# Reshaping a minibinder against an ArsR-type protein

The surface our binder covered was mostly helical, a stretch of aromatic and aliphatic side chains with charged residues among them. It belonged to an HTH arsR-type domain-containing protein from unclassified Chloroflexota, and the sequence used may be just one domain of that protein.

Here was the target: MDSFEALADPTRRAIVERLWTGDELTAGALAHAFPTISRPAVSKHLRVLRAAGVVRVRSHGRRRLYALDARGVAEIDAWLERYRAGWQGRFTLLRGVA

And here was the starting minibinder, 84 residues long: MLEKFKEYIIREFQEILEEMKEDFKAVIKANLKGEEAKILAKAAIEDAKAIMKRLMKLGFNDEQQKAMKKIYEEFKKEVEAIVQ

Structure prediction before any mutation:
């Protein structure tokens, strides 16, 4: 699952927005911020976001702290750059044939 | 914030399409063939639409969606005019 699919879900976007402030939060703290969602559901969303590289986790003692991961932003930017480069290459070849 | 990132993405989308449009004009001037130009234009328009649709998964608000659609529609119109 890539960053686009990970961010297609409104709940996952809300979690990312909460982390965008720069805070590092436990799954419990995030679950408290989203009271309509169970703690297991929040943990599942965090696993999806982590697998896509949108959030990172580190250990501080026995606690796991989640934060934004720049890799998720970089993946989206790299995806856009591939389109730019692909078309630039196609146009270069067409000019060269002339 | 996440809104700054989404605004950056809209700017990148606009810039990519502007670059494609200008490169497309240059290629047509230098190496124009009627049927090949139309095939290239169709591919460019389809890619621009696919890019826009995938970016929409990032959860843009109504005003942002309108901006992206306007960028796409202006690109499509200009490219179609070039190959007519």
């Amino acid at each position: 699952m890539d960053s686009f699919e990970a961010l297609a879900d409104p709940t996952r976007r809300a979690i990312v927005e909460r982390l965008w402030t720069g805070d590092e939060l436990t799954a419990g703290a995030l679950a408290h911020a989203f009271p309509t969602i169970s703690r297991p559901a929040v943990s599942k969303h965090l696993r999806v976001l982590r697998a896509a590289g949108v959030v990172r986790v580190r250990s501080h003692g026995r606690r796991r702290l989640y934060a934004l991961d720049a890799r998720g932003v970089a993946e989206i930017d790299a995806w856009l750059e591939r389109y730019r480069a692909g078309w630039q290459g196609r146009f270069t070849l067409l000019r060269g044939v002339a | 914030m996440l809104e700054k990132f989404k605004e950056y993405i809209i700017r990148e989308f606009q810039e990519i399409l502007e670059e494609m449009k200008e490169d497309f004009k240059a290629v047509i001037k230098a190496n124009l063939k009627g049927e090949e130009a139309k095939i290239l234009a169709k591919a460019a328009i389809e890619d621009a639409k696919a890019i826009m649709k995938r970016l929409m998964k990032l959860g843009f608000n109504d005003e942002q969606q309108k901006a992206m659609k306007k960028i796409y529609e202006e690109f499509k119109k200009e490219v179609e005019a070039i190959v007519q």

Two binder helices supplied most of the contacts, and each new design was made from the best design so far. Nothing was tested at the bench: the structures and all effects on binding were computed.

## F5V, E19N and L40R

On the binder's first helix, F5 lay against target W20, V73 and I76, and E19 formed a salt bridge with target R84. On the second, L40 touched target W87, R90 and L94. With these replacements, predicted binding went down. No reliable pose emerged, so we could only suspect lost nonpolar contact or lost charge pairing.

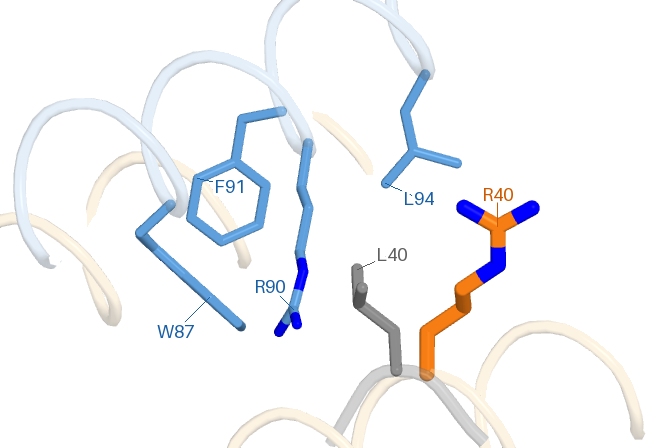
L40R near target W87, R90 and L94, with the old side chain gray, the new one orange and target residues blue. The close-ups each come from a single predicted structure, whose polar contacts are dashed; a bond that most other predictions lack is treated as absent in the text.

## F5R and G59V

Binder F5 occupied the nonpolar patch around target W20, while loop residue G59 grazed target R13. Upon their replacement, the complex was predicted to form far less readily, and its geometry was uncertain. Burying arginine's charge was a plausible cost, although valine might also have strained the loop.

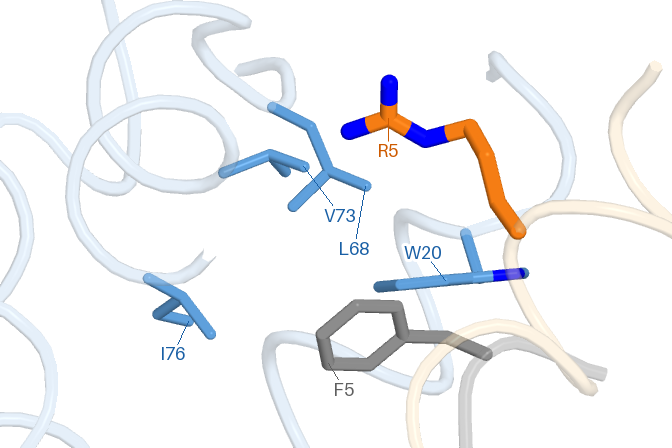
F5R beside target W20, L68, V73 and I76.

## L2A, E19R and L58E

Binder L2 touched target E17 and W20, E19 paired with target R84, and L58, late in the second helix, nestled against target F4, L7 and I76. The predicted consequence was greatly weakened binding, without a dependable pose. Arginine facing arginine, or a carboxylate among hydrophobic groups, could each have contributed.

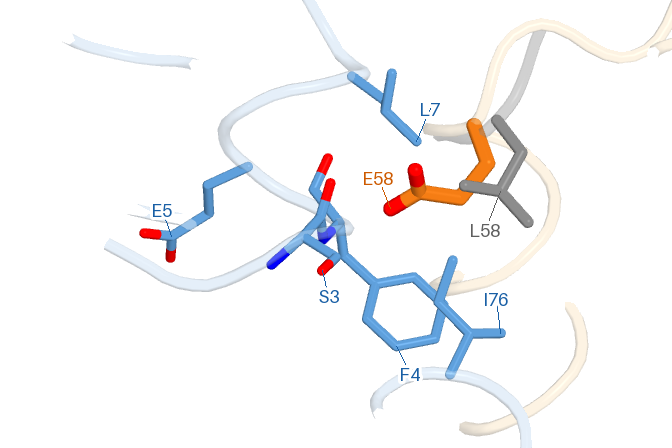
L58E, laid onto the earlier design's pose, near target F4, L7 and I76.

## D23H and N31M

Along the first helix, binder D23 leaned on target F91, and N31 hydrogen-bonded to the backbone of target L94. The computed verdict was inconsequential. Histidine kept the F91 contact, methionine found no lasting partner, and binder K57 settled against target F4. These shifts may have balanced out, and the starting design stayed.

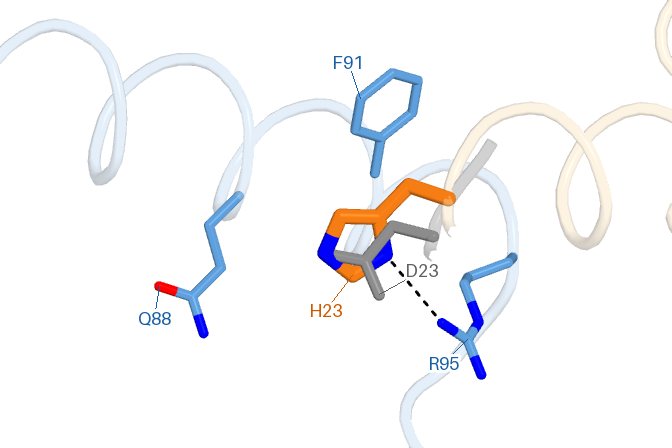
D23H beside target Q88, F91 and R95.

## R54F and L58W

Binder R54 formed a salt bridge with target D2 and rested on target F4 and W79; L58 met the same F4 a helical turn later. With both made aromatic, predicted binding fell sharply. The binder could not be placed confidently. Phenylalanine could not supply the salt bridge, and tryptophan may have been too bulky.

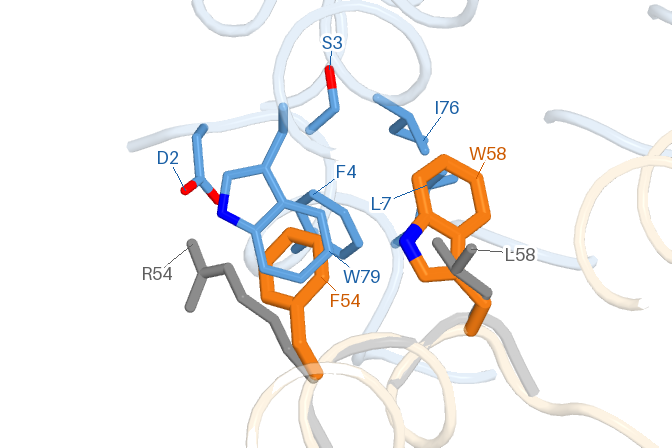
L58W and R54F, laid onto the earlier design's pose, near target D2, F4, L7 and W79.

## E12D and L55A

Binder E12 paired with target R84 while sitting near the like-charged target D77, and L55 touched target F4, W79 and L80. Upon shortening both, the complex was expected to form about as readily. Aspartate lost the salt bridge and alanine only brushed the target, while binder I9 picked up target L80, perhaps compensating. Neither replacement was kept.

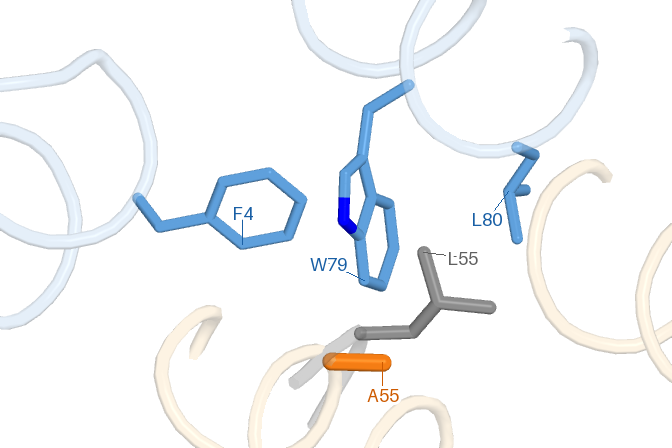
L55A beside target F4, W79 and L80.

## E15A and L58D

Binder E15 scarcely reached target R84, whereas L58 sat among target F4, L7 and I76. The modelled consequence was much weaker binding, with no trustworthy pose. Since E15 had so little contact, the likelier cause was aspartate, whose charge is costly to remove from water.

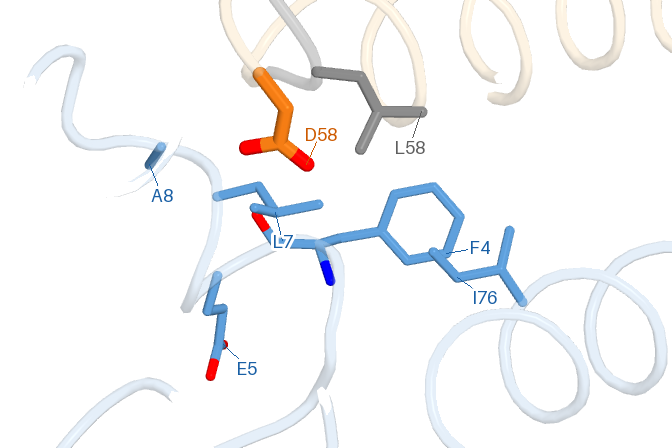
L58D near target F4, L7 and I76.

## L2Q, L55P and L58D

Binder L2 rested on target E17 and W20, and both L55 and L58 touched target F4. The prediction judged this design severely detrimental and offered no clear pose. Besides the charge at position 58, proline could have disrupted the second helix, because it lacks the backbone hydrogen that helical bonding needs.

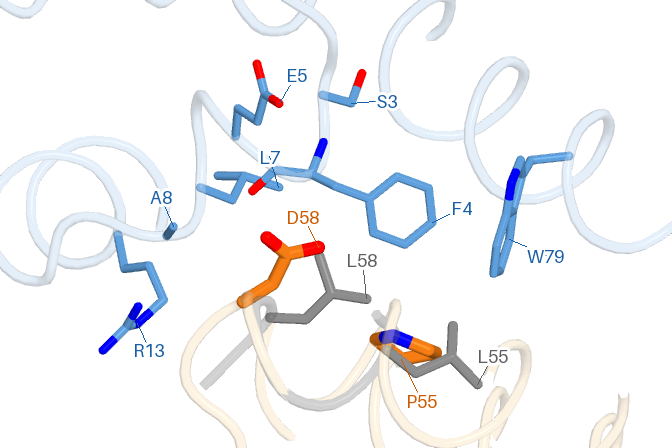
L58D and L55P, laid onto the earlier design's pose, near target F4, L7 and W79.

## I16L and K57F

Binder I16 touched target L80 and R84, and K57 skimmed the target's N-terminal region. With these replacements, predicted binding went up, and this became the best design so far. L16 retained the R84 contact, while F57 lay against target F4, E5 and A8. A rigid ring may have covered that surface better than flexible lysine, though neither replacement was tried alone.

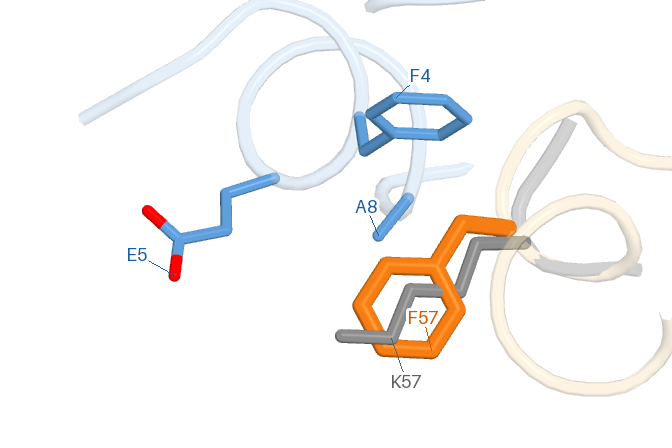
K57F beside target F4, E5 and A8.

## L16G and A44V

The binder's new L16 contacted target R84, and A44 sat against target W87. Upon their replacement, the modelled complex formed far less readily. There was no reliable pose to inspect, but glycine could have loosened the first helix, and branched valine could have crowded the tryptophan.

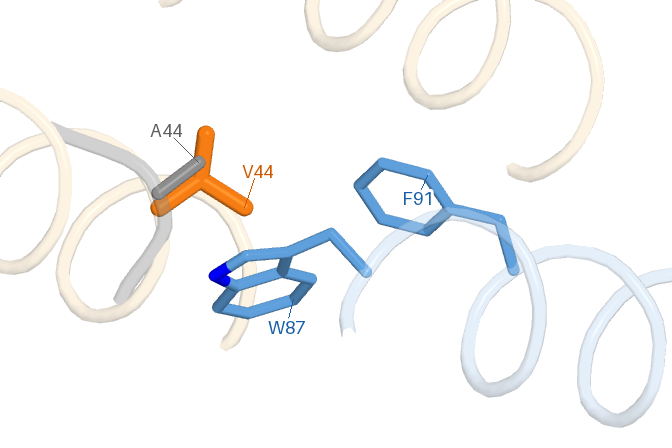
A44V near target W87 and F91.

## K4S, K6G and N31V

In the best design so far, none of these binder residues held a steady target contact. The predicted consequence was strengthened binding, and all three were carried forward. V31 reached target A98, S4 brushed target E17 and W20, and G6 made a backbone hydrogen bond to that E17. Binder F5 also left target V73 and gained target L7 and R13, suggesting that a rearranged N-terminus contributed.

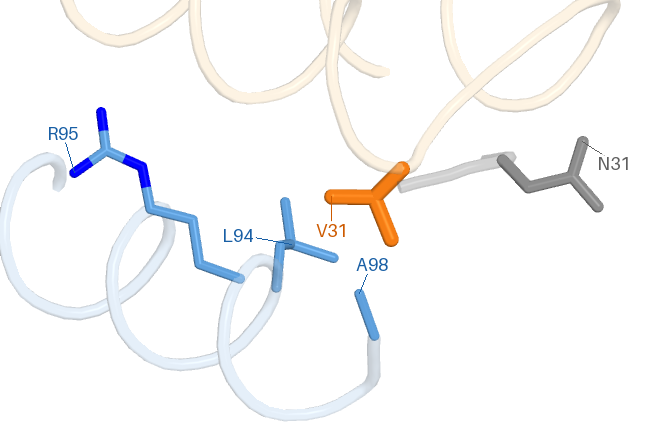
N31V beside target L94, R95 and A98.

## E3K, E15S and G59S

Binder E3 and G59 now made backbone hydrogen bonds to target W20 and R13, respectively, while E15 had no stable partner. The computed verdict was beneficial, making this the best design so far. S59 kept the R13 bond, rested against that arginine and hydrogen-bonded to the backbone of target L7 and A8. K3 and S15 made only glancing contacts. The small hydroxyl at 59 offered a plausible explanation, though removing negative charges might also have helped.

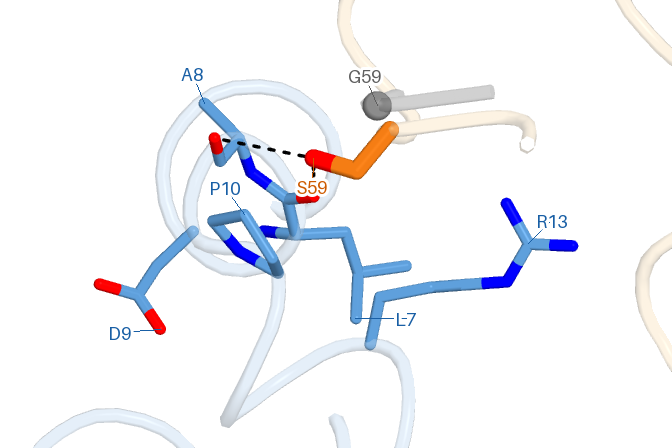
G59S beside target L7, A8 and R13.

## L16E, L40R and F57V

Binder L16 touched target R84, L40 met target W87, R90 and L94, and F57 now shared a backbone hydrogen bond with target A8. With these replacements, predicted binding dropped steeply, leaving no convincing pose. L40R had appeared in an earlier setback too, and repulsion from R90 would fit both, but it was never isolated.

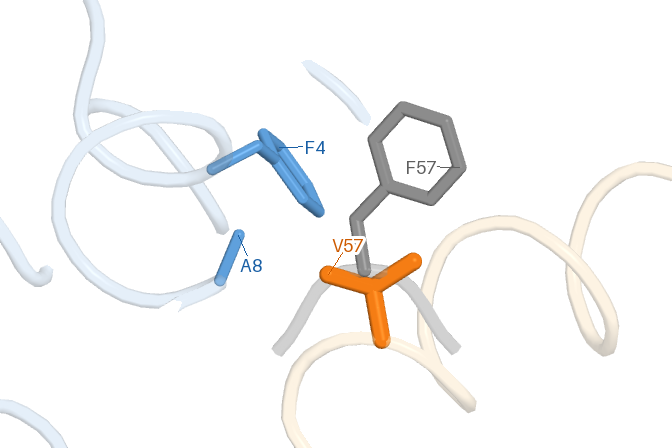
F57V near target F4 and A8.

## F24V, I51L and F57W

Binder F24 contacted target F91, I51 lay against target W79 and Y83, and F57 bonded to target A8 through the backbone. Upon their replacement, the complex was predicted to form much less readily. V24 and L51 kept the same partners, W57 only grazed the target, and binder Y8 lost its packing against target V73 and D77. Side-chain shape seemingly mattered, though the contacts did not fully explain so large a loss.

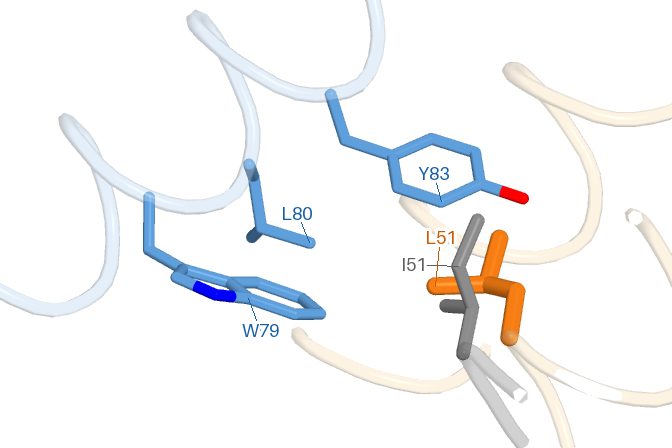
I51L beside target W79, L80 and Y83.

## E12Y, A50K and I51P

Binder E12 sat near target D77, while A50 brushed target W79 and Y83, the rings that I51 rested on. The expected consequence was weakened binding. Y12 gained target L80 and a hydrogen bond to target E81, and P51 still met both rings. Yet binder L40, A43 and L55 each lost contact with a partner, as though proline had distorted their helix.

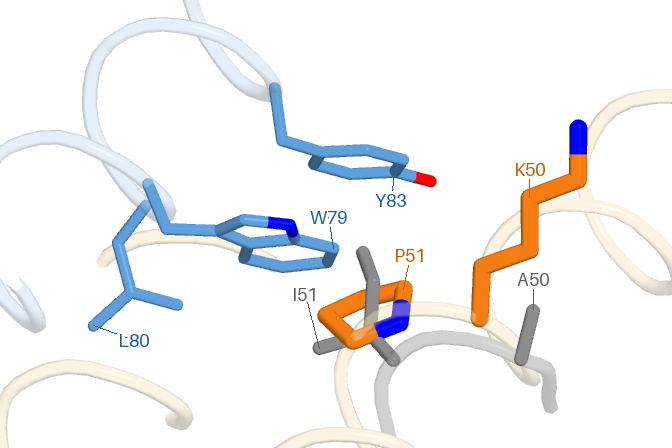
I51P and A50K near target W79, L80 and Y83.

## D23F and D47P

Binder D23 touched target F91, while D47 lay against target Y83 and W87 and hydrogen-bonded to the latter. The predicted verdict was strongly detrimental. F23 added target Q88, but binder P47, L40 and A43 all lost W87. Releasing that tryptophan probably outweighed any benefit from the new ring.

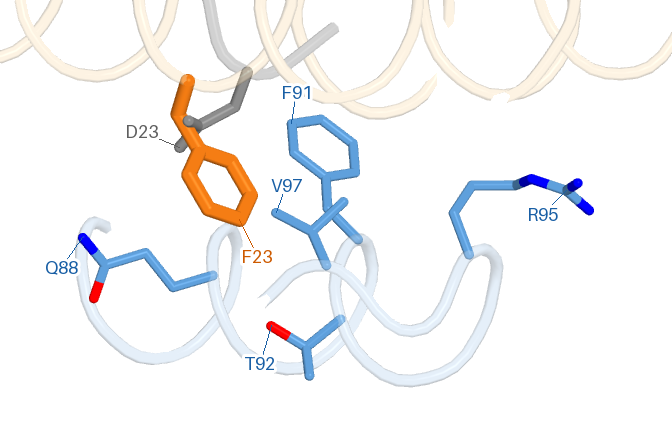
D23F beside target Q88, F91 and R95.

## A43R and D47M

Binder A43 and D47 both touched target W87, with the aspartate supplying a hydrogen bond. With both replaced, predicted binding went far down. Methionine kept the packing but lost the bond, and R43 sat near the like-charged target R90. Either the missing bond or the repulsion could have been responsible.

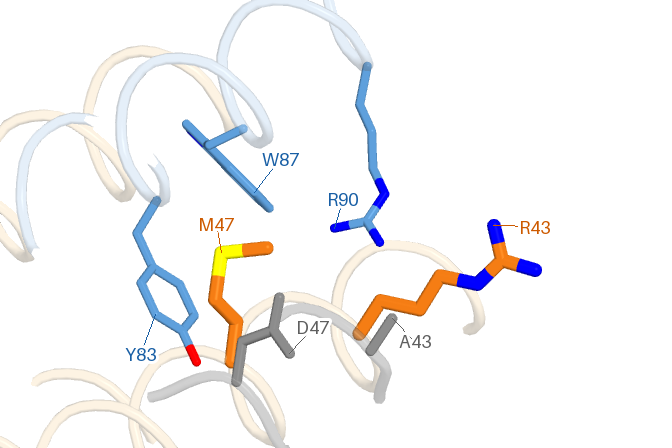
D47M and A43R near target Y83, W87 and R90.

## I51L, L55K and L58I

These binder residues formed a nonpolar stripe, with I51 on target W79 and Y83, L55 on target F4 and L80, and L58 on target F4, L7 and I76. Upon their replacement, the computed complex formed far less readily. L51 kept its partners, but K55 turned to target A8, I58 lost steady contact, and binder R54 lost its salt bridge. Binder M56 now met target F4 and L7, suggesting that this end of the helix had shifted.

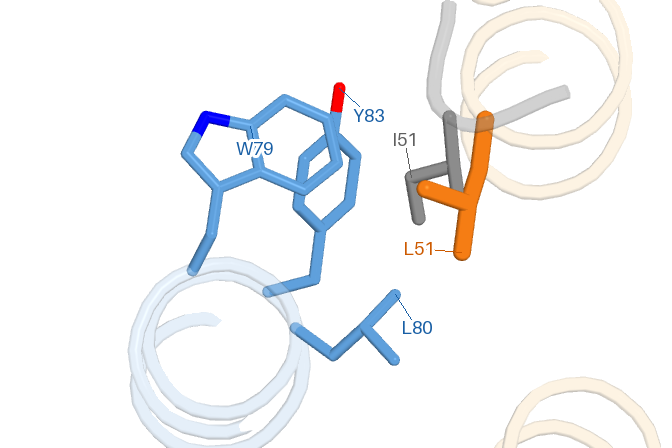
I51L with target W79, L80 and Y83.

## E19I, R54I and F60L

Binder E19 and R54 formed salt bridges with target R84 and D2, respectively, and F60 leaned on target R13. The predicted consequence was greatly weakened binding. I54 still touched target F4 and W79, and L60 met target R13 and E17, but both salt bridges were gone. Nonpolar contact apparently could not substitute, although the first helix lost other contacts too.

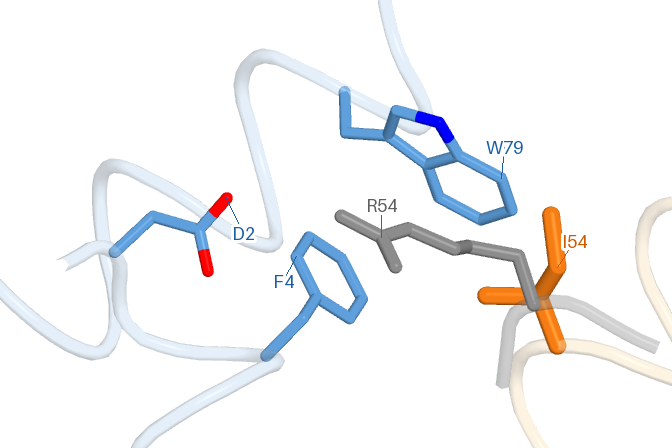
R54I beside target D2, F4 and W79.

## I16L, K57F, K4S, K6G, N31V, E3K, E15S and G59S together

The overall best design carried these replacements. It had a confidently modelled interface and was predicted to bind far better than the start.

Its sequence was: MLKSFGEYIIREFQSLLEEMKEDFKAVIKAVLKGEEAKILAKAAIEDAKAIMKRLMFLSFNDEQQKAMKKIYEEFKKEVEAIVQ

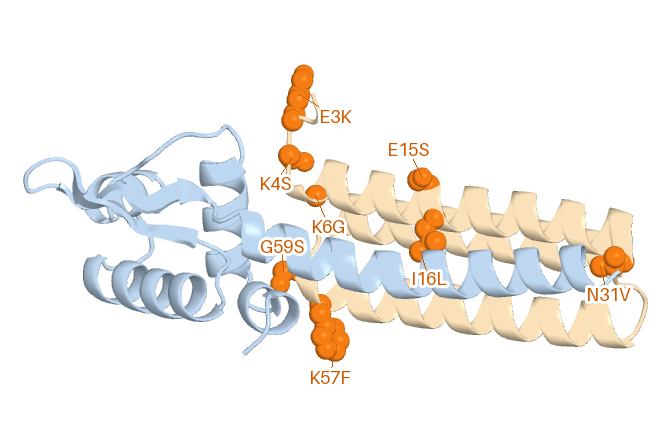
The whole final complex, with the target pale blue, the binder pale orange and side chains that differ from the start as orange spheres.

So what did this target want? The predictions favored nonpolar side chains of the appropriate shape: binder F5 on target W20 and I76, F24 and V27 on target F91, L40 and small alanines at 43 and 44 around target W87, and I51 on target W79 and Y83. Every design that replaced binder L58, facing target F4, L7 and I76, fared far worse, though each carried other changes.

The predictions also favored keeping polar partners, namely binder D47 with target W87, E19 with target R84, and R54 with target D2. At the edges, binder G6, V31, F57 and S59 accompanied the gains, while positions 12, 23 and 55 tolerated some change. The things to avoid, as far as grouped replacements could tell us, were charges on the nonpolar patches, arginine facing target arginines, extra bulk at 44 or 58, and proline or glycine in the middle of the binding helices.